Mutating a nanobody against a Shewanella GRAM domain protein

The target is a GRAM domain-containing protein from Shewanella: MATEYIRSTHAIVHKGMARADGRLTLTEEALCFEPLNKGFGLGPYRLPLGDIIKVETYSLPPFIPEGIKVSLSDGSYRRFVMMDAQGWARLLQETLGA

The starting nanobody, numbered sequentially like the target: EVQLQASGGGLVQAGGSLRLSCAASGSNSDILGWAWYRQSPGKERELVAKSYDGSITYADSVKGRFTISNDAAKNTVDLQMNSLKPEDTAVYYCNALVFYYDDGDDYDESVWGQGTQVTVSS

Structure prediction before any mutation:
């Protein structure tokens, strides 16, 4: 089974003090995070596009670099730091609005 | 929730020293990092020193003269400022990255203290 993707990047997922490097991939159906080291317990994550209600850029300088905050329908959220966070946010917003 | 209180500013002659201190109060939280910023009139706030994730960073203009240190047990951060110059005159602000525990929905935020004036006379 081949999964075509729209965009993929190296990203760091953040949850409190915990952080994990991995690959963030947007497909037509989901936003997926695959950690480089599965032993950290942060991921993998699969966020179906239908569950995502908001995407916005996010940073807490000087500590946390720019990334995105993805809000889910169950009231939870995921935060990812990556290059071109603004481009990612726009892409996701367009994909959800289409 | 978490509040930061900075102190230790004042008037000092060039070549002198000051020690700024910032204390955090609040509960159900951890301080993940500390920073000191300063702002001179007509300029944007600039990062002076940061302690985060096991690393310390200084602005080039203060390296070798300023030292950031923190006390995790007291939830305080200090900025020791030596060999002060007139160009160090500014309002200094402490800033902290705070992690709040909320069962299943923990979050962090940036919290700022009130400024403390440092004036270095020539």
């Amino acid at each position: 089974m081949a999964t075509e993707y729209i965009r993929s990047t190296h990203a760091i997922v953040h949850k409190g003090m915990a952080r994990a490097d991995g690959r963030l991939t947007l497909t037509e159906e989901a936003l997926c995070f695959e950690p480089l080291n599965k032993g950290f317990g942060l991921g993998p994550y699969r966020l179906p596009l239908g569950d995502i209600i908001k995407v916005e850029t996010y940073s807490l300088p000087p500590f946390i670099p720019e990334g995105i905050k993805v809000s889910l329908s169950d009231g939870s959220y995921r935060r990812f730091v990556m290059m071109d966070a603004q481009g990612w946010a726009r892409l996701l917003q367009e994909t959800l609005g289409a | 929730e978490v509040q930061l209180q900075a102190s230790g500013g004042g008037l000092v002659q060039a070549g002198g020293s000051l020690r700024l201190s910032c204390a955090a109060s609040g509960s159900n939280s951890d301080i993940l990092g500390w920073a000191w910023y300063r702002q001179s009139p007509g300029k944007e706030r600039e990062l002076v020193a940061k302690s985060y994730d096991g690393s310390i960073t200084y602005a080039d203009s203060v390296k070798g003269r300023f030292t950031i240190s923190n006390d995790a047990a007291k939830n305080t951060v200090d900025l020791q400022m030596n060999s002060l110059k007139p160009e160090d005159t500014a309002v200094y602000y402490c800033n902290a990255l705070v992690f709040y525990y909320d069962d299943g929905d923990d979050y962090d935020e940036s919290v700022w203290g009130q400024g403390t004036q440092v004036t270095v006379s020539s």

All structures and binding changes here are computed predictions, not lab measurements.

The nanobody's Tyr52, in CDR2, hydrogen-bonds to target Arg19 and rests on Phe63. Its Asp108, in CDR3, contacts target Tyr58 and Leu60 and forms a salt bridge with Arg79. Is predicted binding worse or better with leucine in place of Tyr52 and glutamate in place of Asp108?

Result: Worse. The Phe63 contact and salt bridge survive, but hydrogen bonds to target Arg19 and Tyr58 disappear. Either mutation could be responsible.

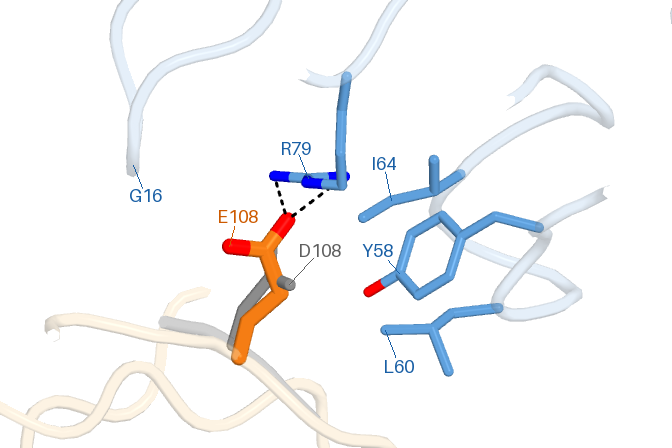
Glutamate in place of Asp108 near target Tyr58, Leu60 and Arg79, with the old side chain gray, the new one orange and the target blue. Only one of the repeated predictions is pictured each time, with dashes for its possible hydrogen bonds; the discussion ignores those that don't recur across predictions.

Lys50, in the binder's CDR2, lies against target Pro62 and Phe63, hydrogen-bonding to the proline's backbone. Does arginine in place of Lys50 weaken or strengthen the modelled grip?

Result: Neither, essentially. Arginine, another long, positive hydrogen-bond donor, makes the same contacts. Lysine stays.

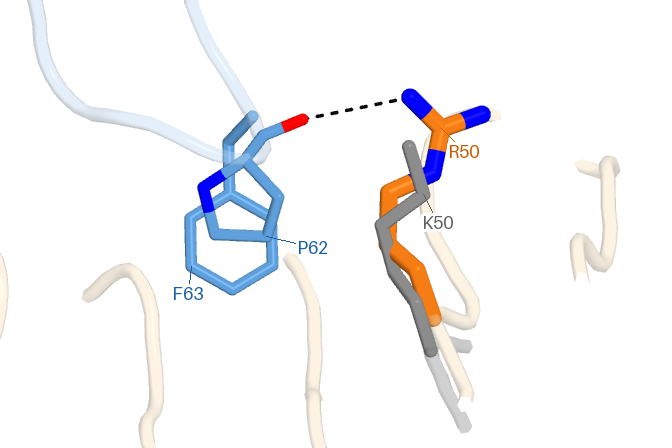
Arginine in place of Lys50, beside target Pro62 and Phe63.

The binder's Leu32, in CDR1, leans on target Met17, while its Tyr107, in CDR3, grazes target Tyr77. Would threonine in place of Leu32 and leucine in place of Tyr107 help or hurt the predicted interaction?

Result: Neither, really. Both contacts persist, suggesting some tolerance at these positions. The starting design remains the current lead.

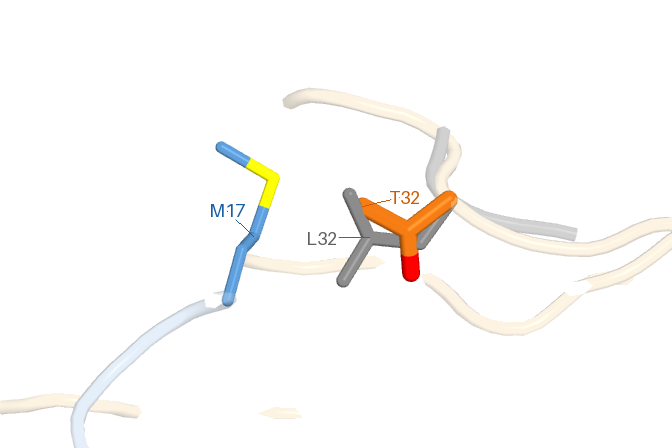
Threonine in place of Leu32, beside target Met17.

Leu97, in the binder's CDR3, nestles against the target's hydrophobic loop residues Leu60, Phe63 and Ile64. Up, down or flat: predicted binding with isoleucine in place of Leu97?

Result: Down. Isoleucine reaches the same residues, so contacts alone don't explain it. Branching nearer the backbone may fit less comfortably.

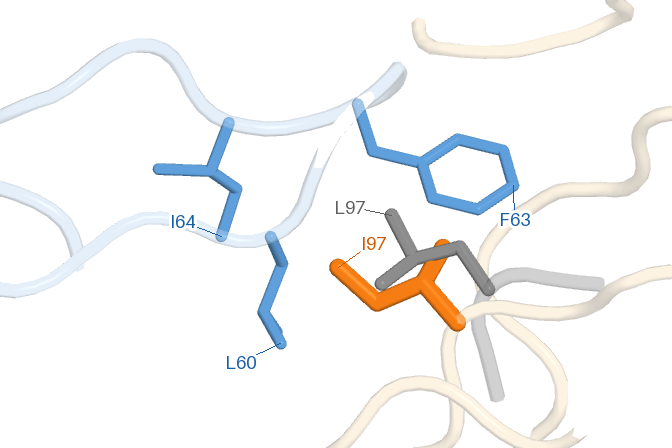
Isoleucine in place of Leu97, among target Leu60, Phe63 and Ile64.

The binder's Ser110, also in CDR3, only brushes target Leu60 and Pro61. Is threonine in place of Ser110 a predicted upgrade over the current lead?

Result: Yes, it's an upgrade. Threonine packs against target Leu60 and Phe63, its extra methyl group probably filling space beside that greasy loop. This variant becomes the current lead.

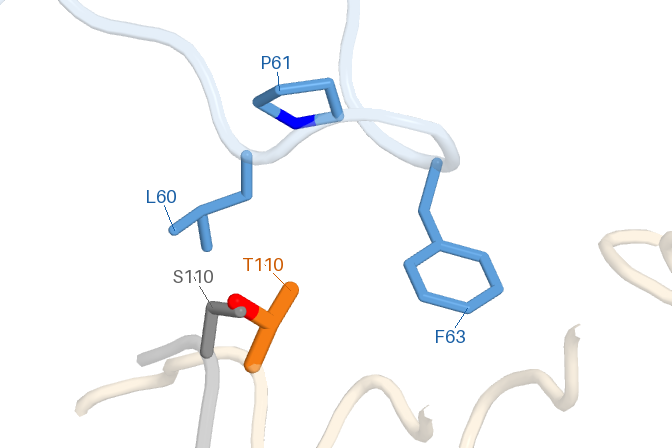
Threonine in place of Ser110, near target Leu60, Pro61 and Phe63.

The binder's Asp53, in CDR2, forms a salt bridge with target Arg19, and its new Thr110 meets target Leu60 and Phe63. Is computed binding worse or better with lysine in place of Asp53 and serine in place of Thr110?

Result: Worse. Lysine loses the salt bridge and puts like charges near each other, while serine gives up the packing. Both may contribute.

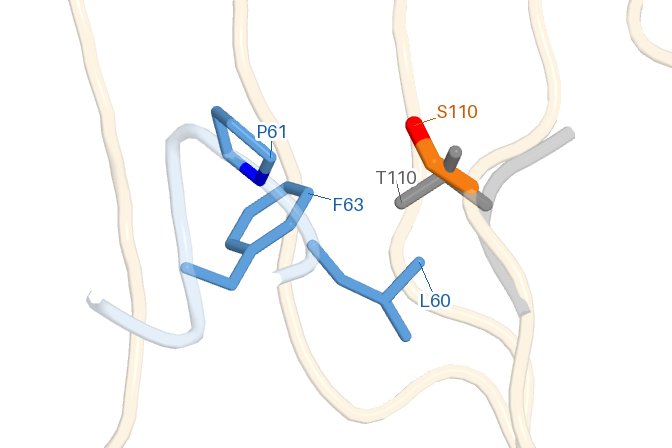
Serine in place of Thr110, near target Leu60, Pro61 and Phe63.

The binder's Asp53 and Asp108 pair with target Arg19 and Arg79 respectively, and Asp108 also touches Leu60. Does tyrosine in place of both aspartates weaken or strengthen the predicted grip?

Result: Strengthens it. Tyr53 lies against target Met17 and Arg19. Tyr108 lies against target His14, Leu60 and Arg79 and hydrogen-bonds to His14. Both also bond to the target's Gly16 backbone. Broad rings with polar tips seem to outweigh the lost salt bridges and Leu97's lost contact with target Ile64, though the credit cannot be divided. Both tyrosines join the current lead.

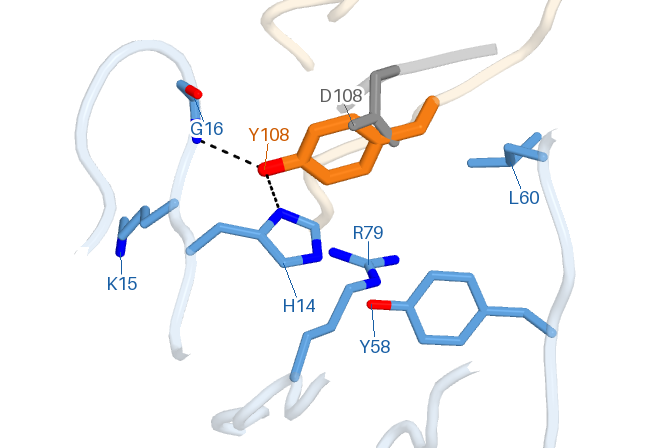
Tyrosine in place of Asp108, near target His14, Gly16, Leu60 and Arg79.

The binder's Leu97 now rests on target Leu60 and Phe63. Would asparagine in place of Leu97 help or hurt the modelled interaction?

Result: Hurt, badly. No reliable bound arrangement emerges. A polar amide is probably a poor partner for this oily patch.

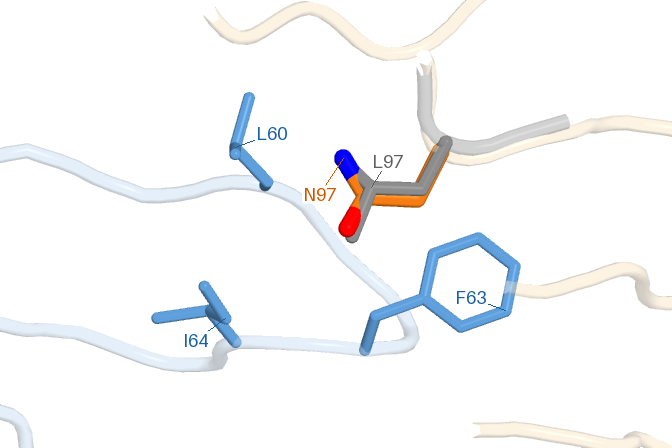
Asparagine in place of Leu97, with target Leu60, Phe63 and Ile64.

In the current lead, Leu32 touches target Gly16 and Met17. Up, down or flat: expected binding with glycine in place of Leu32?

Result: Flat. Glycine hardly reaches target Met17, while the binder's Leu97 regains target Ile64. The side chain at 32 appears dispensable, though leucine is kept.

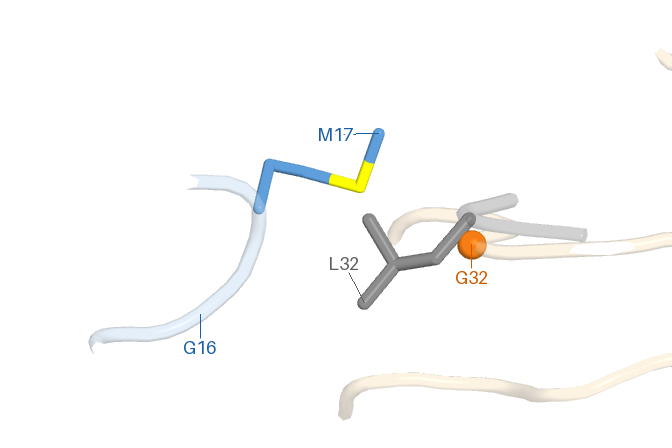
Glycine in place of Leu32, near target Gly16 and Met17.

The binder's Tyr52 now sits against target Phe63. Is arginine in place of Tyr52 a predicted upgrade?

Result: No, it's a steep downgrade, with no dependable model of the complex. Arginine removes an aromatic partner for target Phe63 and may be repelled by the target's nearby Arg19.

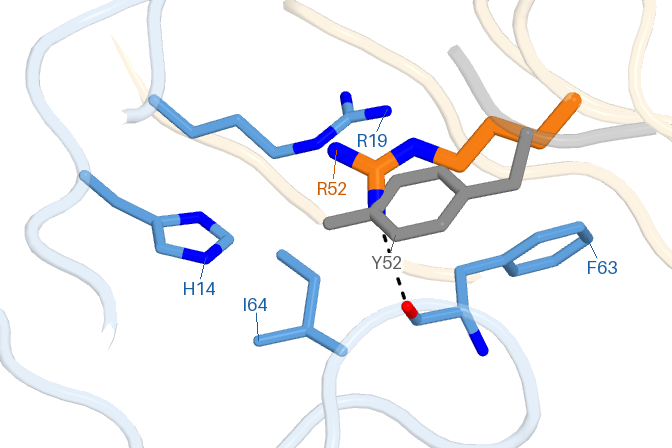
Arginine in place of Tyr52, with target His14, Arg19, Phe63 and Ile64.

The binder's Thr110 still packs against target Leu60 and Phe63. Is predicted binding worse or better with serine in place of Thr110, this time alone?

Result: Worse. Serine merely skims target Leu60 and Pro61, and a new contact between binder Asp105 and target Tyr77 doesn't compensate. Threonine's methyl again seems to matter.

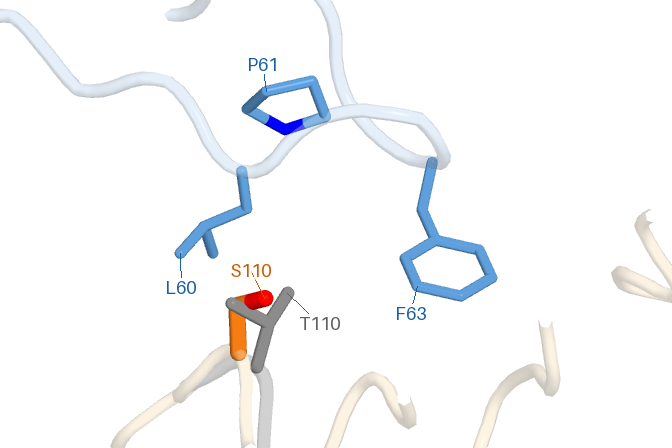
Serine in place of Thr110, beside target Leu60, Pro61 and Phe63.

Back at the binder's Leu97, the neighbors are target Leu60 and Phe63. Does tyrosine in place of Leu97 weaken or strengthen the computed grip?

Result: Weakens it sharply, leaving no trustworthy binding geometry. The ring may be too bulky. Together with isoleucine and asparagine, this suggests the site selects for both shape and hydrophobicity.

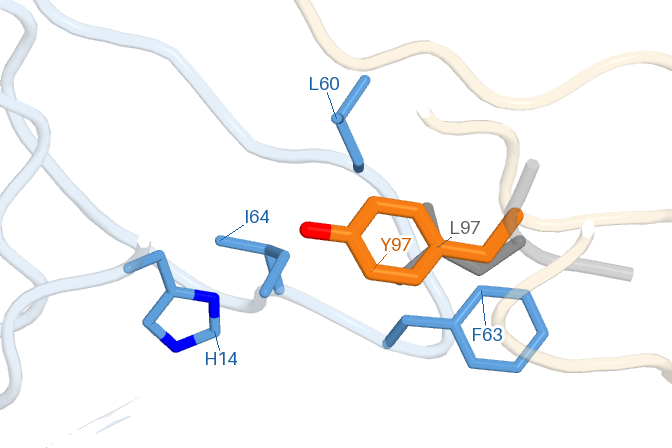
Tyrosine in place of Leu97, with target His14, Leu60, Phe63 and Ile64.

The binder's Tyr52 presses on target Phe63, which its Ala96, in CDR3, scarcely reaches. Would phenylalanine in place of Tyr52 and glycine in place of Ala96 help or hurt predicted binding?

Result: Neither, really. Phenylalanine keeps target Phe63 and adds Ile64, while glycine stays peripheral. At 52, the ring appears more important than the hydroxyl. The current lead stands.

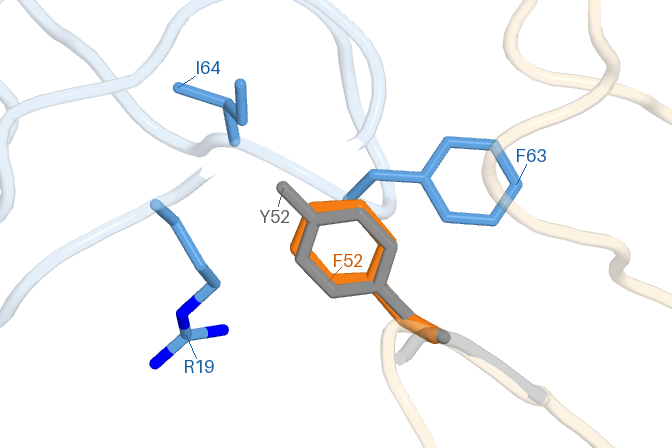
Phenylalanine in place of Tyr52, near target Arg19, Phe63 and Ile64.

Ser51, in the binder's CDR2, makes only glancing contact with target Phe63. Up, down or flat: modelled binding with asparagine in place of Ser51?

Result: Down. Asparagine is equally marginal, and binder Tyr52 even gains contact with target Arg19, so the contacts leave the loss unexplained.

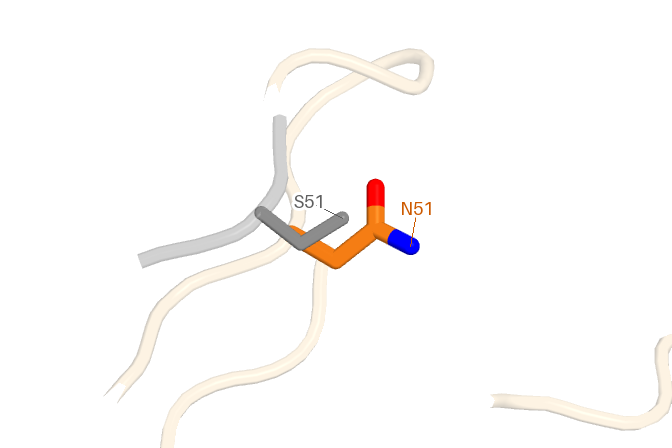
Asparagine in place of Ser51, with no target residue close enough to draw.

The binder's Tyr108 lies against target His14, Leu60 and Arg79, hydrogen-bonding to His14 and the Gly16 backbone. Is tryptophan in place of Tyr108 a predicted upgrade?

Result: No, it's a downgrade. Tryptophan packs against target His14, Leu60 and Ile64 but loses Arg79 and both hydrogen bonds. A larger ring apparently cannot replace a well-placed hydroxyl.

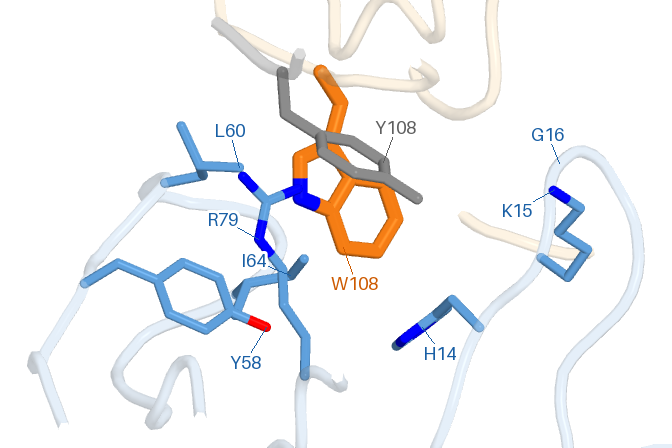
Tryptophan in place of Tyr108, near target His14, Gly16, Leu60, Ile64 and Arg79.

Asp105, in the binder's CDR3, forms a salt bridge with target Lys69, while its Thr110 contacts target Leu60 and Phe63. Is expected binding worse or better with glutamate in place of Asp105 and serine in place of Thr110?

Result: Worse. Glutamate trades the salt bridge for contact with target Tyr77, and serine again loses its packing. Serine alone already lowered the prediction, so glutamate's share is unclear.

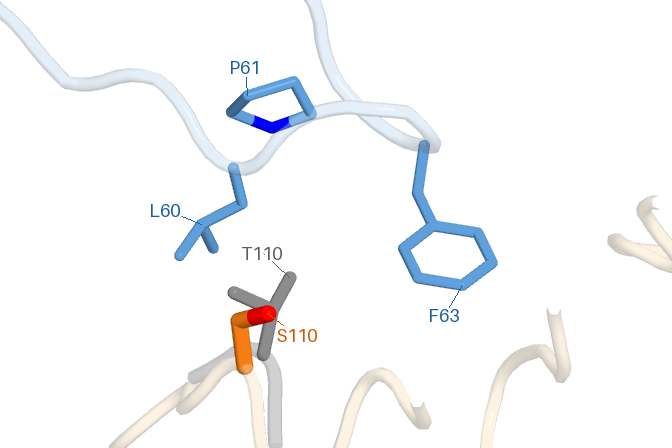
Serine in place of Thr110, with target Leu60, Pro61 and Phe63.

Phe99, in the binder's CDR3, rests on target Gly16. Does valine in place of Phe99 weaken or strengthen the predicted grip?

Result: Strengthens it. Valine keeps that contact. Elsewhere, binder Leu97 regains target Ile64, binder Asp105 meets target Tyr77, and binder Asp106 gains a backbone hydrogen bond to target Arg79. The smaller side chain may let CDR3 settle closer. Valine is kept.

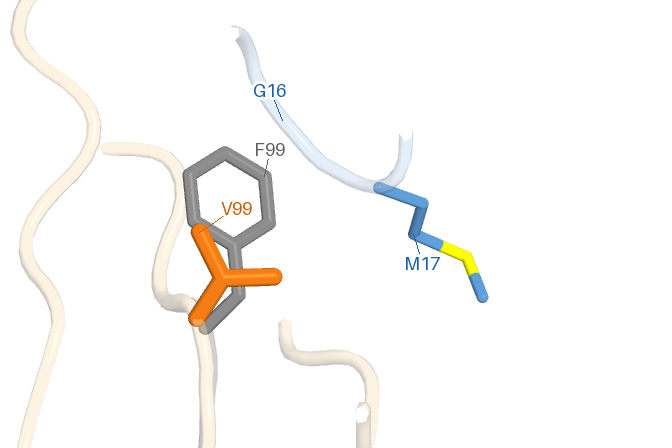
Valine in place of Phe99, near target Gly16 and Met17.

That variant is the best overall. Carrying Tyr53, Val99, Tyr108 and Thr110, it has a confidently modelled interface and is predicted to bind far better than the starting nanobody.

Its sequence is: EVQLQASGGGLVQAGGSLRLSCAASGSNSDILGWAWYRQSPGKERELVAKSYYGSITYADSVKGRFTISNDAAKNTVDLQMNSLKPEDTAVYYCNALVVYYDDGDDYYETVWGQGTQVTVSS

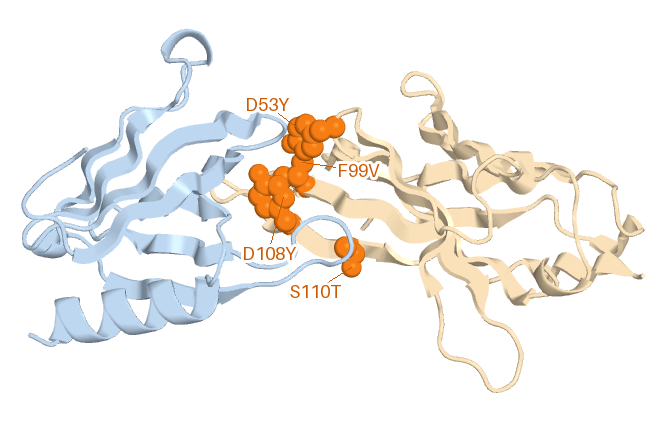
The final complex, with the target pale blue, the binder pale orange and side chains that differ from the start as orange spheres.

The predictions favor close, nonpolar packing around the target's loop from Leu60 to Ile64: leucine at binder position 97, threonine at 110 and an aromatic ring at 52. The binder's framework residues Tyr37 and Leu47 cover target Pro62, while lysine or arginine at 50 bonds to that proline's backbone.

Around the target's His14 to Arg19 stretch and Arg79, they favor tyrosines at binder positions 53 and 108, which combine packing with backbone hydrogen bonds, and compact valine at 99. The binder's Asp105 and Asp106 pair with target Lys69 and Lys15, though neither was tested alone. Binder position 32 is forgiving.

On the binder, the predictions argue against isoleucine at 97 and especially asparagine or tyrosine there, as well as arginine at 52, asparagine at 51, tryptophan at 108 and serine at 110.